# A four-helix minibinder against a RusA-like endonuclease

The starting design is an 87-residue minibinder with four helices, set against a Holliday junction resolvase RusA-like endonuclease from Microbacteriaceae.

Target sequence: MTLLNEQHQTPGGEFVTVLHFDYPRPPVTANQRLHWAHKAKLTRSVRDATAKLAHRIPELGKCRVELTWFVTTKARRDADNIVPTLKAMCDGLVDAGVVTDDTPDLMVKVMPVIEYVKGGIAHMELRIEKIE

Starting binder sequence: MTEAEREAREMADSFLALSEEEFKRLLERLGVSIDELFDRFSRVYRALVAIAEEEEGAVDDDELNRYSDFAIKIVFRELEEEERARQ

Structure prediction before any mutation:
């Protein structure tokens, strides 16, 4: 896993952090054929990895999160299938204290995005933006 | 669906349908911890998918599930052979 964090201040004064995950594919998907204990283990692993990556993010009060899966091929892919990975990541943000809970009044979760990057490296990024 | 895909699917279905108690008894019979079992599945699965991605490029969800089924079959074959070797 390559750890890469970026922080930006937007013109509106918003705090933005991007967490990089060396996940060429989502670790947990809606369609996976896995034993329930295996799926639970993978979900916990994503949650814990996110909490580690997020340890330096201060408490934001309220945030917006967007998961992007960067892909290097144009296969048909359904963004709905990667929502379980986003859920595990959001639980990890709560574990790290980025927000106190993942309820809608504290965490706005945007539908995951799948973005084609020709000649790039498949991976995932979680964009976390402080909001009012 | 090929005959190999059907066989792997049937084995995976049987495994995925095990009750918690049946699963525990399987682990005991094979002499493997739950962590080692899942580590083996993950390693084989990732290898199969990596090969497929290099050969075909895009791998859709149905193909991923077929490779998951194959990984289950491969890992159990390995564990059964190891168990027999300990006899």
């Amino acid at each position: 896993m390559t750890l890469l964090n970026e922080q930006h201040q937007t013109p509106g004064g918003e705090f933005v952090t991007v967490l990089h995950f060396d996940y060429p594919r989502p670790p947990v998907t809606a369609n996976q054929r896995l034993h329930w204990a295996h799926k639970a283990k993978l979900t916990r692993s994503v949650r814990d990895a996110t909490a580690k990556l997020a340890h330096r993010i201060p408490e934001l009060g309220k945030c917006r999160v967007e998961l992007t899966w960067f892909v290097t091929t144009k296969a048909r892919r359904d963004a709905d299938n990667i929502v379980p990975t986003l859920k595990a990541m959001c639980d990890g943000l709560v574990d790290a204290g980025v927000v106190t809970d993942d309820t809608p009044d504290l965490m706005v979760k945007v539908m995951p995005v799948i973005e084609y990057v020709k000649g790039g490296i498949a991976h995932m990024e979680l964009r976390i933006e402080k909001i009012e | 669906m090929t005959e190999a895909e059907r066989e792997a699917r049937e084995m995976a279905d049987s495994f995925l349908a095990l009750s918690e108690e049946e699963f525990k008894r399987l682990l005991e019979r094979l002499g493997v911890s739950i962590d080692e079992l899942f580590d083996r599945f993950s390693r084989v699965y990732r290898a199969l998918v990596a090969i497929a991605e290099e050969e075909e490029g895009a791998v859709d969800d149905d193909e991923l599930n077929r490779y998951s089924d194959f990984a289950i079959k491969i890992v159990f074959r390995e564990l059964e052979e190891e168990e027999r070797a300990r006899q």

Much of the binder gathers around the target loop from Asn31 to His35. Helices 1 and 4 flank the target's Arg33, with binder Asp13 and Asp69 forming salt bridges to it, while binder Phe15, Leu16 and Phe23 rest against the target's His35. Helix 3 meets the target helix that carries Ala37, His38 and Lys41. Farther along, binder Glu53 pairs with the target's Arg25, and binder Asp61 hydrogen-bonds to the target's Asn31 and Asn81.

All structures and outcomes described here are model predictions, not experimental findings. Each trial applies one or more swaps to the working design, meaning the best binder so far, and is judged against it.

## Trial 1: D61Y

D61Y, in helix 4, gives a poorer predicted binder and is dropped. Asp61 hydrogen-bonds to the target's Asn31 and Asn81, whereas tyrosine only leans against them. These amides probably favor a compact hydrogen-bond acceptor, and the surface of a ring does not appear to compensate.

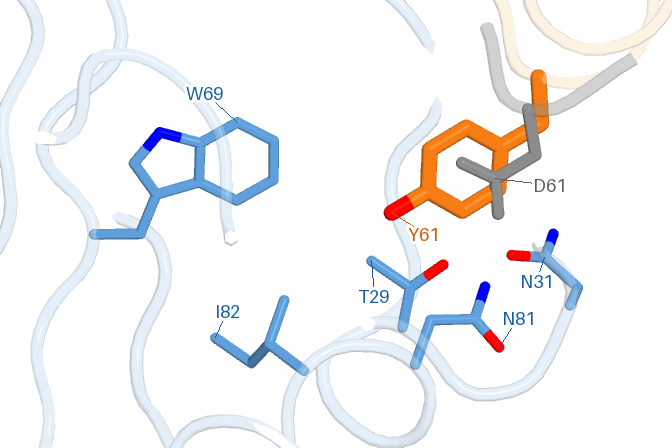
D61Y, with the old side chain in gray, the new one in orange and target residues, including Asn31 and Asn81, in blue. In every panel, a dashed line is a polar contact in that particular model; some don't hold up in repeat predictions, and the text doesn't count them.

## Trial 2: F15Y, E20F, F38Y and D61L

Together, F15Y, E20F, F38Y and D61L bring a large predicted loss. In the working design, Phe15 meets the target's His35, Glu20 its Trp36, Phe38 its Ala37 and His38, and Asp61 its Asn31 and Asn81. The variant cannot be placed reliably, so its contacts are unknown. Leucine cannot make the side-chain hydrogen bonds of Asp61, but with every helix altered, no single swap can be blamed. None is kept.

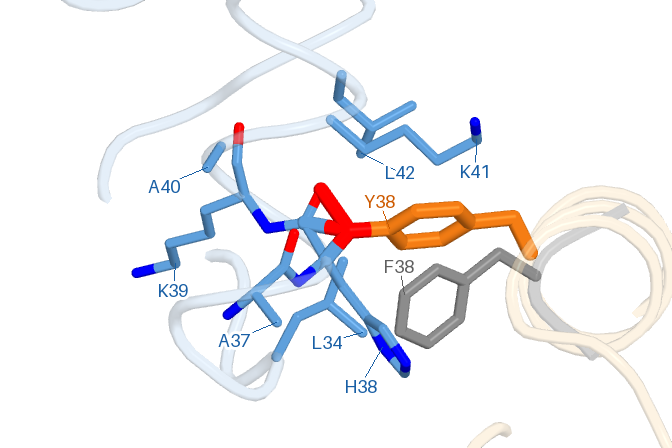
F38Y, one of this trial's swaps, with target residues including Ala37, His38 and Lys41.

## Trial 3: F38Y

With F38Y alone, computed binding goes down. The ring, on helix 3, still lies against the target's Ala37 and His38, and its new hydroxyl hydrogen-bonds to the His38 backbone. The contacts do not explain the loss, though burying a hydroxyl may cost more than that bond returns. Phenylalanine stays.

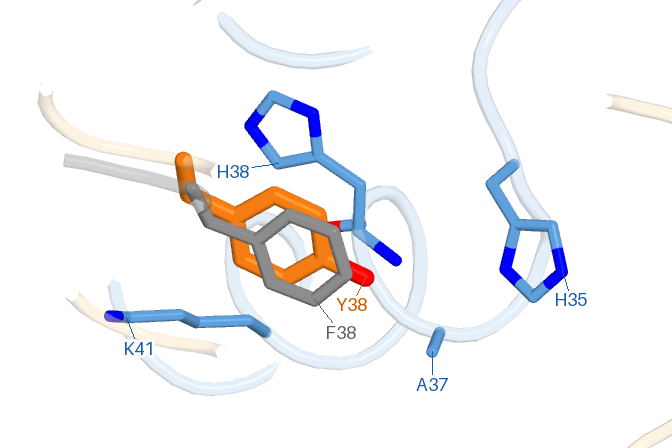
F38Y beside the target's His35, Ala37, His38 and Lys41.

## Trial 4: D35Q

D35Q, also in helix 3, is computed to be unfavorable and is set aside. Asp35 forms a salt bridge with the target's Lys41, while the neutral glutamine hardly reaches it. Removing a negative charge beside the lysine is the likely cost.

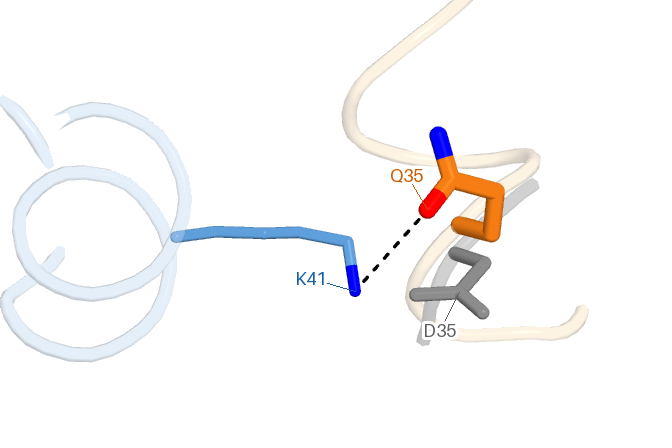
D35Q with the target's Lys41.

## Trial 5: G57P

G57P leaves computed binding essentially unchanged. This position lies in the binder loop before helix 4, where glycine and proline alike only graze the target's Thr73. The loop seems to tolerate a stiffer backbone without profiting from it, and glycine remains.

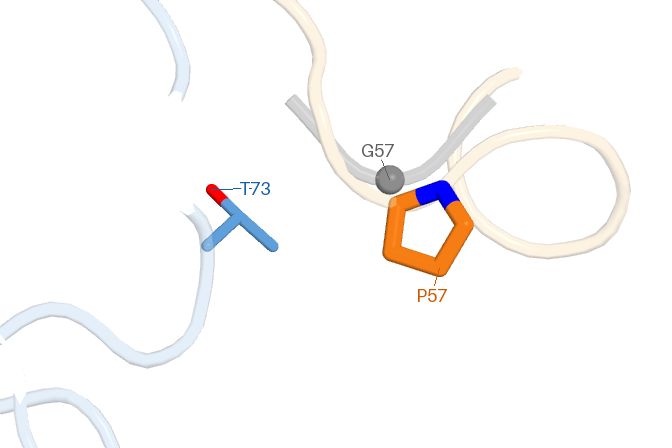
G57P near the target's Thr73.

## Trial 6: L16I

L16I, in helix 1, brings neither a predicted gain nor a loss. Leu16 covers the target's Arg33, Leu34 and His35. Isoleucine, branched closer to the backbone, keeps the first two but lets go of His35, which instead hydrogen-bonds to the backbone of binder Leu18. The changes may offset each other, and the working design keeps leucine.

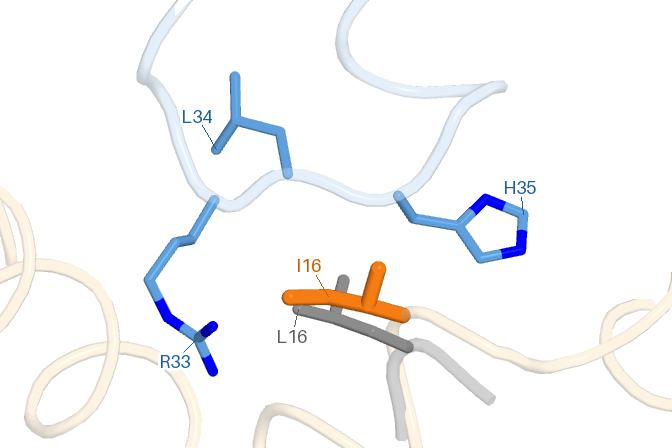
L16I alongside the target's Arg33, Leu34 and His35.

## Trial 7: D13E, S42Q, L64Y and N65D

Combining D13E, S42Q, L64Y and N65D makes a poorer predicted binder, so the set is discarded. Several contacts appear: binder Gln42 settles against the target's His38, binder Tyr64 and Val49 against its Arg25, and binder Asp60 engages its Arg76. Binder Asp65 gains a salt bridge to the target's Arg33.

In exchange, the longer Glu13 loses its own bridge to that arginine, and hydrogen bonds from binder positions 65 and 68 to the target backbone, at Asn31 and Arg33 respectively, disappear. Binder Glu20 also leaves the target's Trp36. Disturbing the polar network on this loop may outweigh the added contacts, although the swaps cannot be separated.

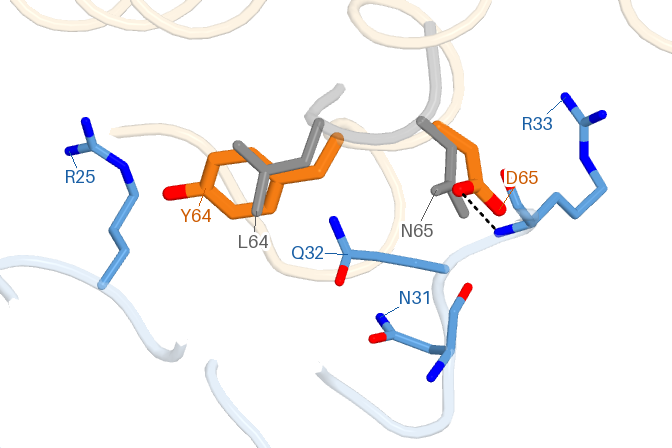
N65D and L64Y with the target's Arg25, Asn31, Gln32 and Arg33.

## Trial 8: D39E

Computed binding holds about level with D39E, which is not adopted. Asp39, on helix 3, forms a salt bridge with the target's Lys41, but glutamate finds no lasting contact. This bridge appears dispensable, perhaps because the charge is retained and binder Asp35 is also available to the lysine.

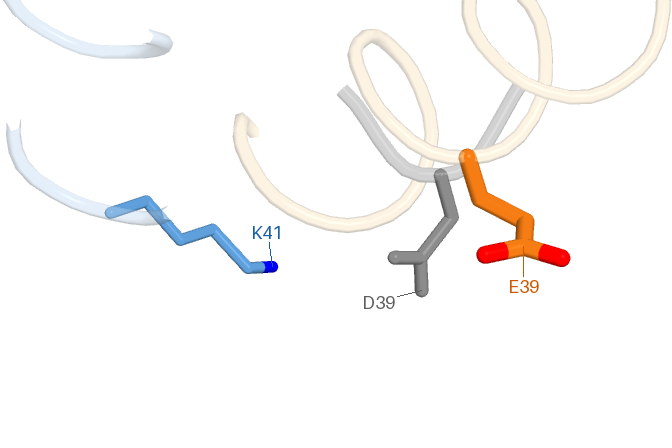
D39E with the target's Lys41.

## Trial 9: F41I

F41I, in helix 3, is computed to be roughly neutral. Isoleucine rests against the target's His38 as phenylalanine does, suggesting that this contact needs no aromatic ring. Binder Glu20 parts from the target's Trp36 at no evident cost. The working design is unchanged.

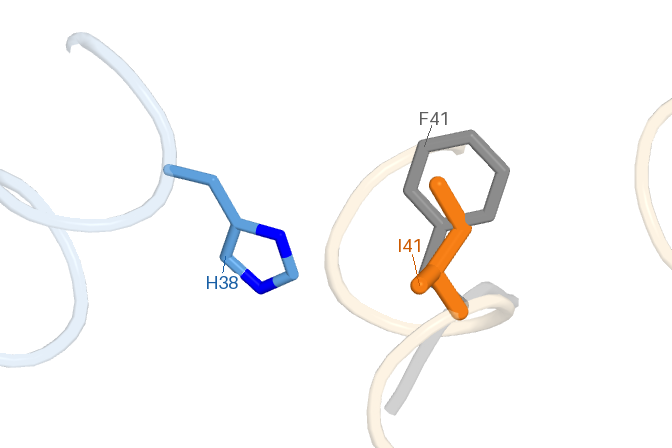
F41I next to the target's His38.

## Trial 10: R9D

R9D, in helix 1, produces a predicted loss and is not kept. Binder Arg9 lies against the target's Arg33 despite their shared positive charge. Aspartate replaces that arrangement with a salt bridge, and binder Val49 gains contact with the target's Arg25, so the contacts offer no clear explanation. The long arginine may contribute useful packing, or help balance an already acidic binder.

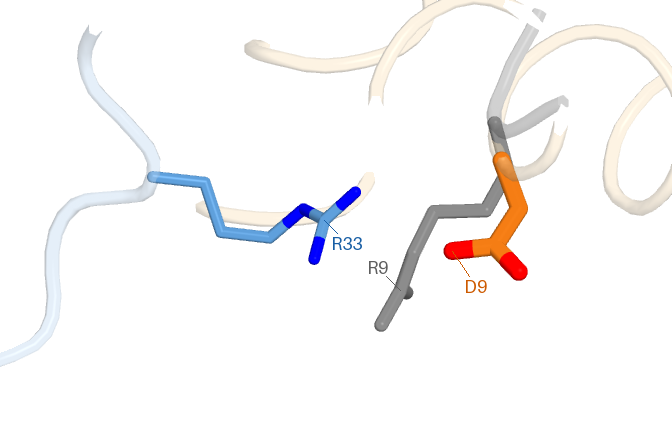
R9D with the target's Arg33.

## Trial 11: F23D

With F23D, computed binding goes down sharply, and the swap is rejected. Phe23, on helix 2, presses against the target's His35, while the aspartate variant has no dependable bound arrangement. A small charged group in place of a large nonpolar ring probably removes support for the histidine, and may also disturb packing between the binder's helices.

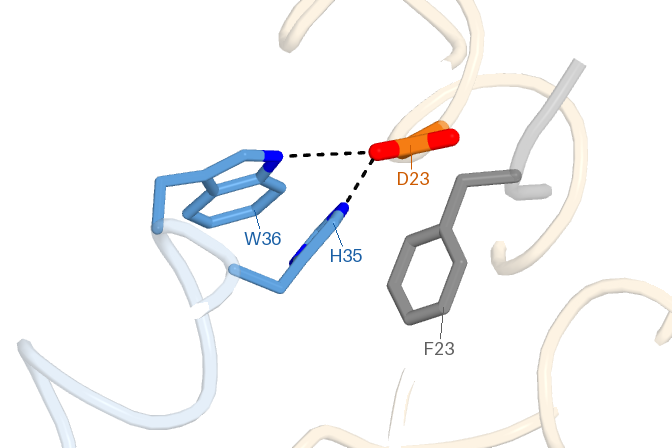
F23D with the target's His35 and Trp36.

## Trial 12: S42D

S42D, in helix 3, yields a better predicted binder. Ser42 scarcely meets the target's His38, whereas aspartate hydrogen-bonds to it. A carboxylate reaches farther than a serine hydroxyl and is a good acceptor for a histidine NH, which plausibly explains the gain. The improvement comes even though binder Ser68 loses its hydrogen bond to the target's Arg33 backbone. Asp42 joins the working design.

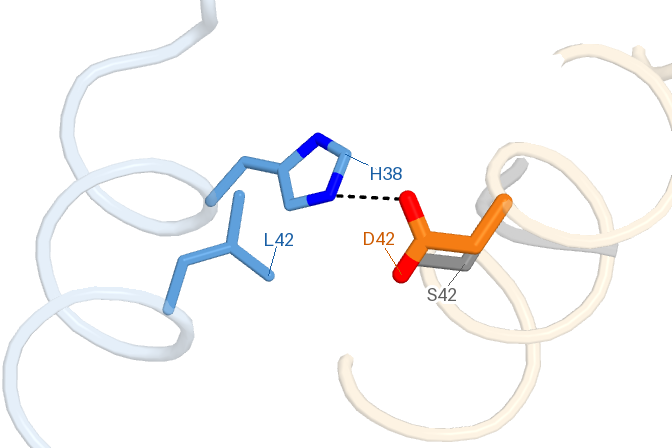
S42D beside the target's His38 and Leu42.

## Trial 13: D35L

D35L is computed to be unfavorable, so aspartate stays. In the current working design, Asp35 rests against the target's Lys41, and leucine does likewise. Binder Asp42 picks up a salt bridge to that lysine and binder Val49 meets the target's Arg25, yet these do not rescue the swap. As with glutamine, the result suggests that negative charge at binder position 35 matters more than contact alone.

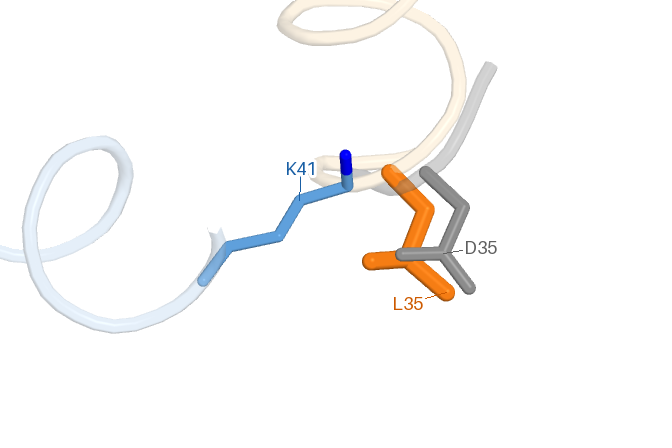
D35L with the target's Lys41.

## Trial 14: S68L

Computed binding goes up with S68L, in helix 4. Having lost its hydrogen bond, Ser68 only brushes the target's Arg33. Leucine spreads across the target's Gln32, Arg33 and Leu34, and binder Asp69 regains close packing with the arginine. The larger nonpolar side chain probably helps by covering the target's leucine and the carbon-rich stems of its polar neighbors. Leu68 is carried forward with Asp42.

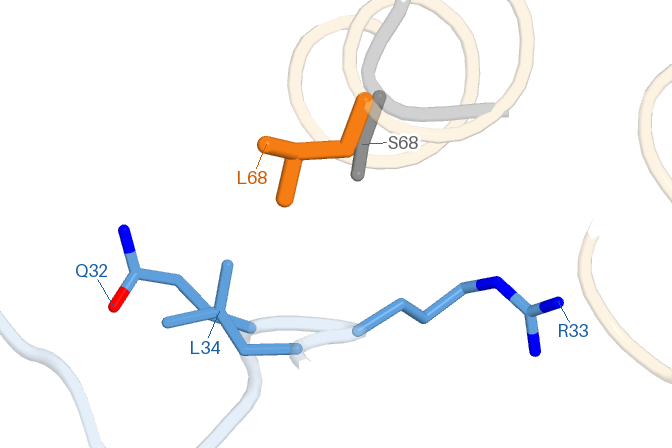
S68L alongside the target's Gln32, Arg33 and Leu34.

## Trial 15: R46N

R46N, in helix 3, makes no appreciable difference to predicted binding. Arg46 has no persistent partner on the target, while asparagine hydrogen-bonds to the target's Arg25. Such a bond may do little more than replace bonds to water. The working design retains arginine.

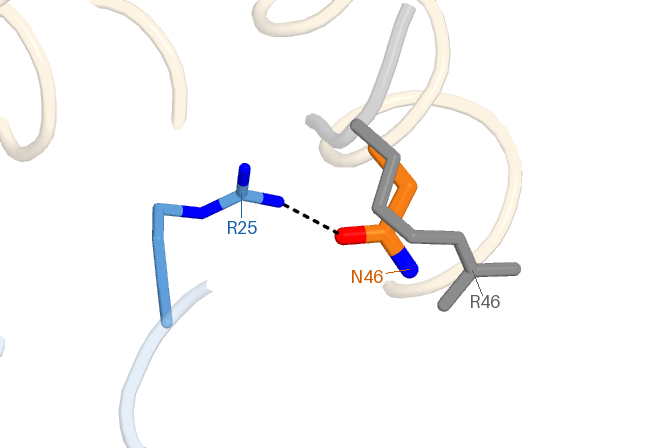
R46N near the target's Arg25.

## Trial 16: F38N

F38N gives a far poorer predicted binder and is dropped. At this stage, binder Phe38 nestles among the target's His35, Ala37, His38 and Lys41. With asparagine, no trustworthy placement of the binder emerges. A short polar amide presumably cannot fill the space of the ring, and together with the tyrosine result this points to a site that favors a large, wholly nonpolar side chain.

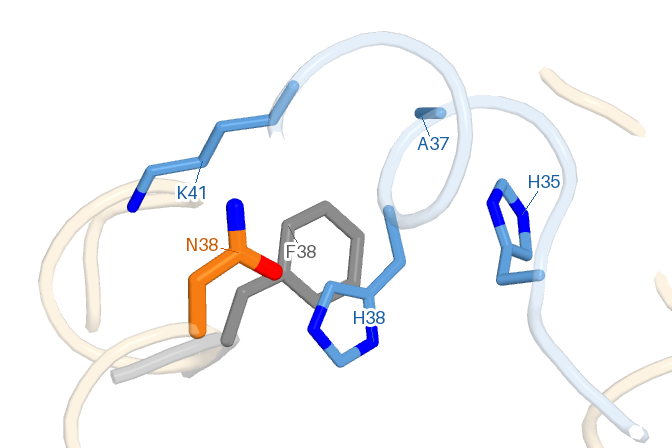
F38N, with the variant laid onto the earlier design's pose, among the target's His35, Ala37, His38 and Lys41.

## Trial 17: F41M, V59L, F70L and E83A

F41M, V59L, F70L and E83A together bring a predicted gain, and all enter the working design. Binder Met41 touches the target's His38 more lightly than phenylalanine does. In the binder loop, Leu59 skims the target's Ala75 just as valine does, and positions 70 and 83 of helix 4 have no regular target contact before or after.

Elsewhere, binder Asp35 goes from a salt bridge with the target's Lys41 to simple packing, binder Asp61 loses its hydrogen bond to the target's Asn81, and binder Leu68 withdraws from the target's Gln32. These contacts do not account for the gain. Changes in the binder's internal packing or helix stability might, but no individual swap can be credited.

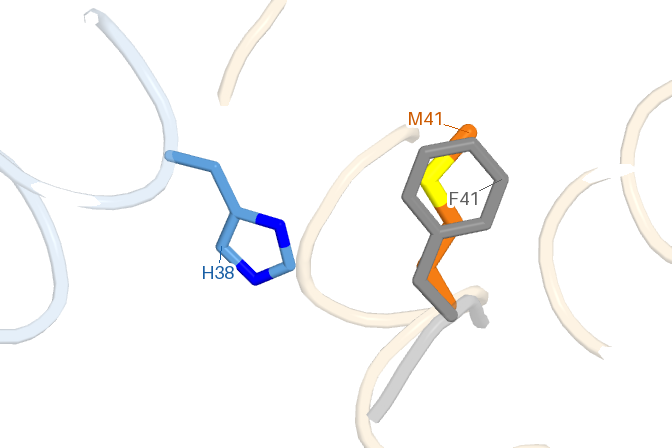
F41M next to the target's His38.

## The design with F41M, S42D, V59L, S68L, F70L and E83A

The best design overall is the one from trial 17, which also carries S42D and S68L. It is a far better predicted binder than the starting design, and its interface is modelled with confidence.

Final binder sequence: MTEAEREAREMADSFLALSEEEFKRLLERLGVSIDELFDRMDRVYRALVAIAEEEEGALDDDELNRYLDLAIKIVFRELEEEARARQ

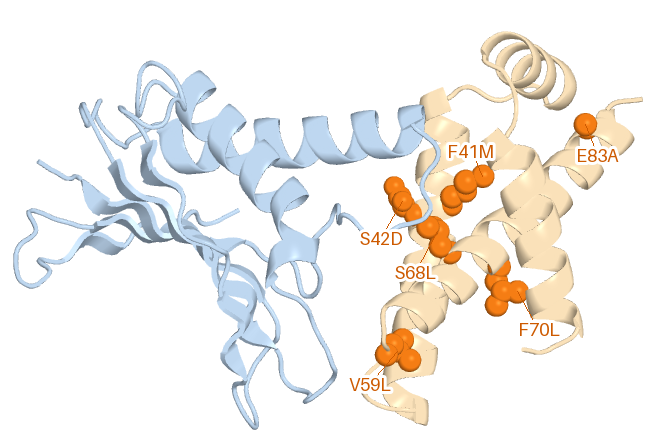
The whole final complex, with the target in pale blue, the binder in pale orange and side chains that differ from the start as orange spheres.

## What this target wants from a binder

The predictions favor nonpolar rings at binder positions 23 and 38, set against the target's His35 and the adjoining helix. A small polar replacement at either causes a large predicted loss, and even tyrosine is disfavored at 38. Binder Phe15 and Leu16 complete the packing around the target's His35. There is more latitude at binder positions 16 and 41, both of which tolerate isoleucine.

Around that patch, the predictions favor aspartates on the binder: Asp42 for the target's His38, Asp35 beside its Lys41, and Asp61 for its Asn31. Binder Asp39 and Glu53 add salt bridges to the target's Lys41 and Arg25, although the former appears dispensable and the latter is untested.

The target's Arg33 is held by binder Arg9, Asp13 and Asp69, while binder Asn65 hydrogen-bonds to the backbone of the same loop. Leucine is favored over serine at binder position 68, though it is not among the main contacts of the final model.

The predictions argue against making the aromatic anchors polar, removing the charge at binder positions 35 or 61, and reversing it at position 9. They also caution against judging a swap by a new hydrogen bond or salt bridge alone, since on this surface such bonds accompany predicted gains, losses and ties alike.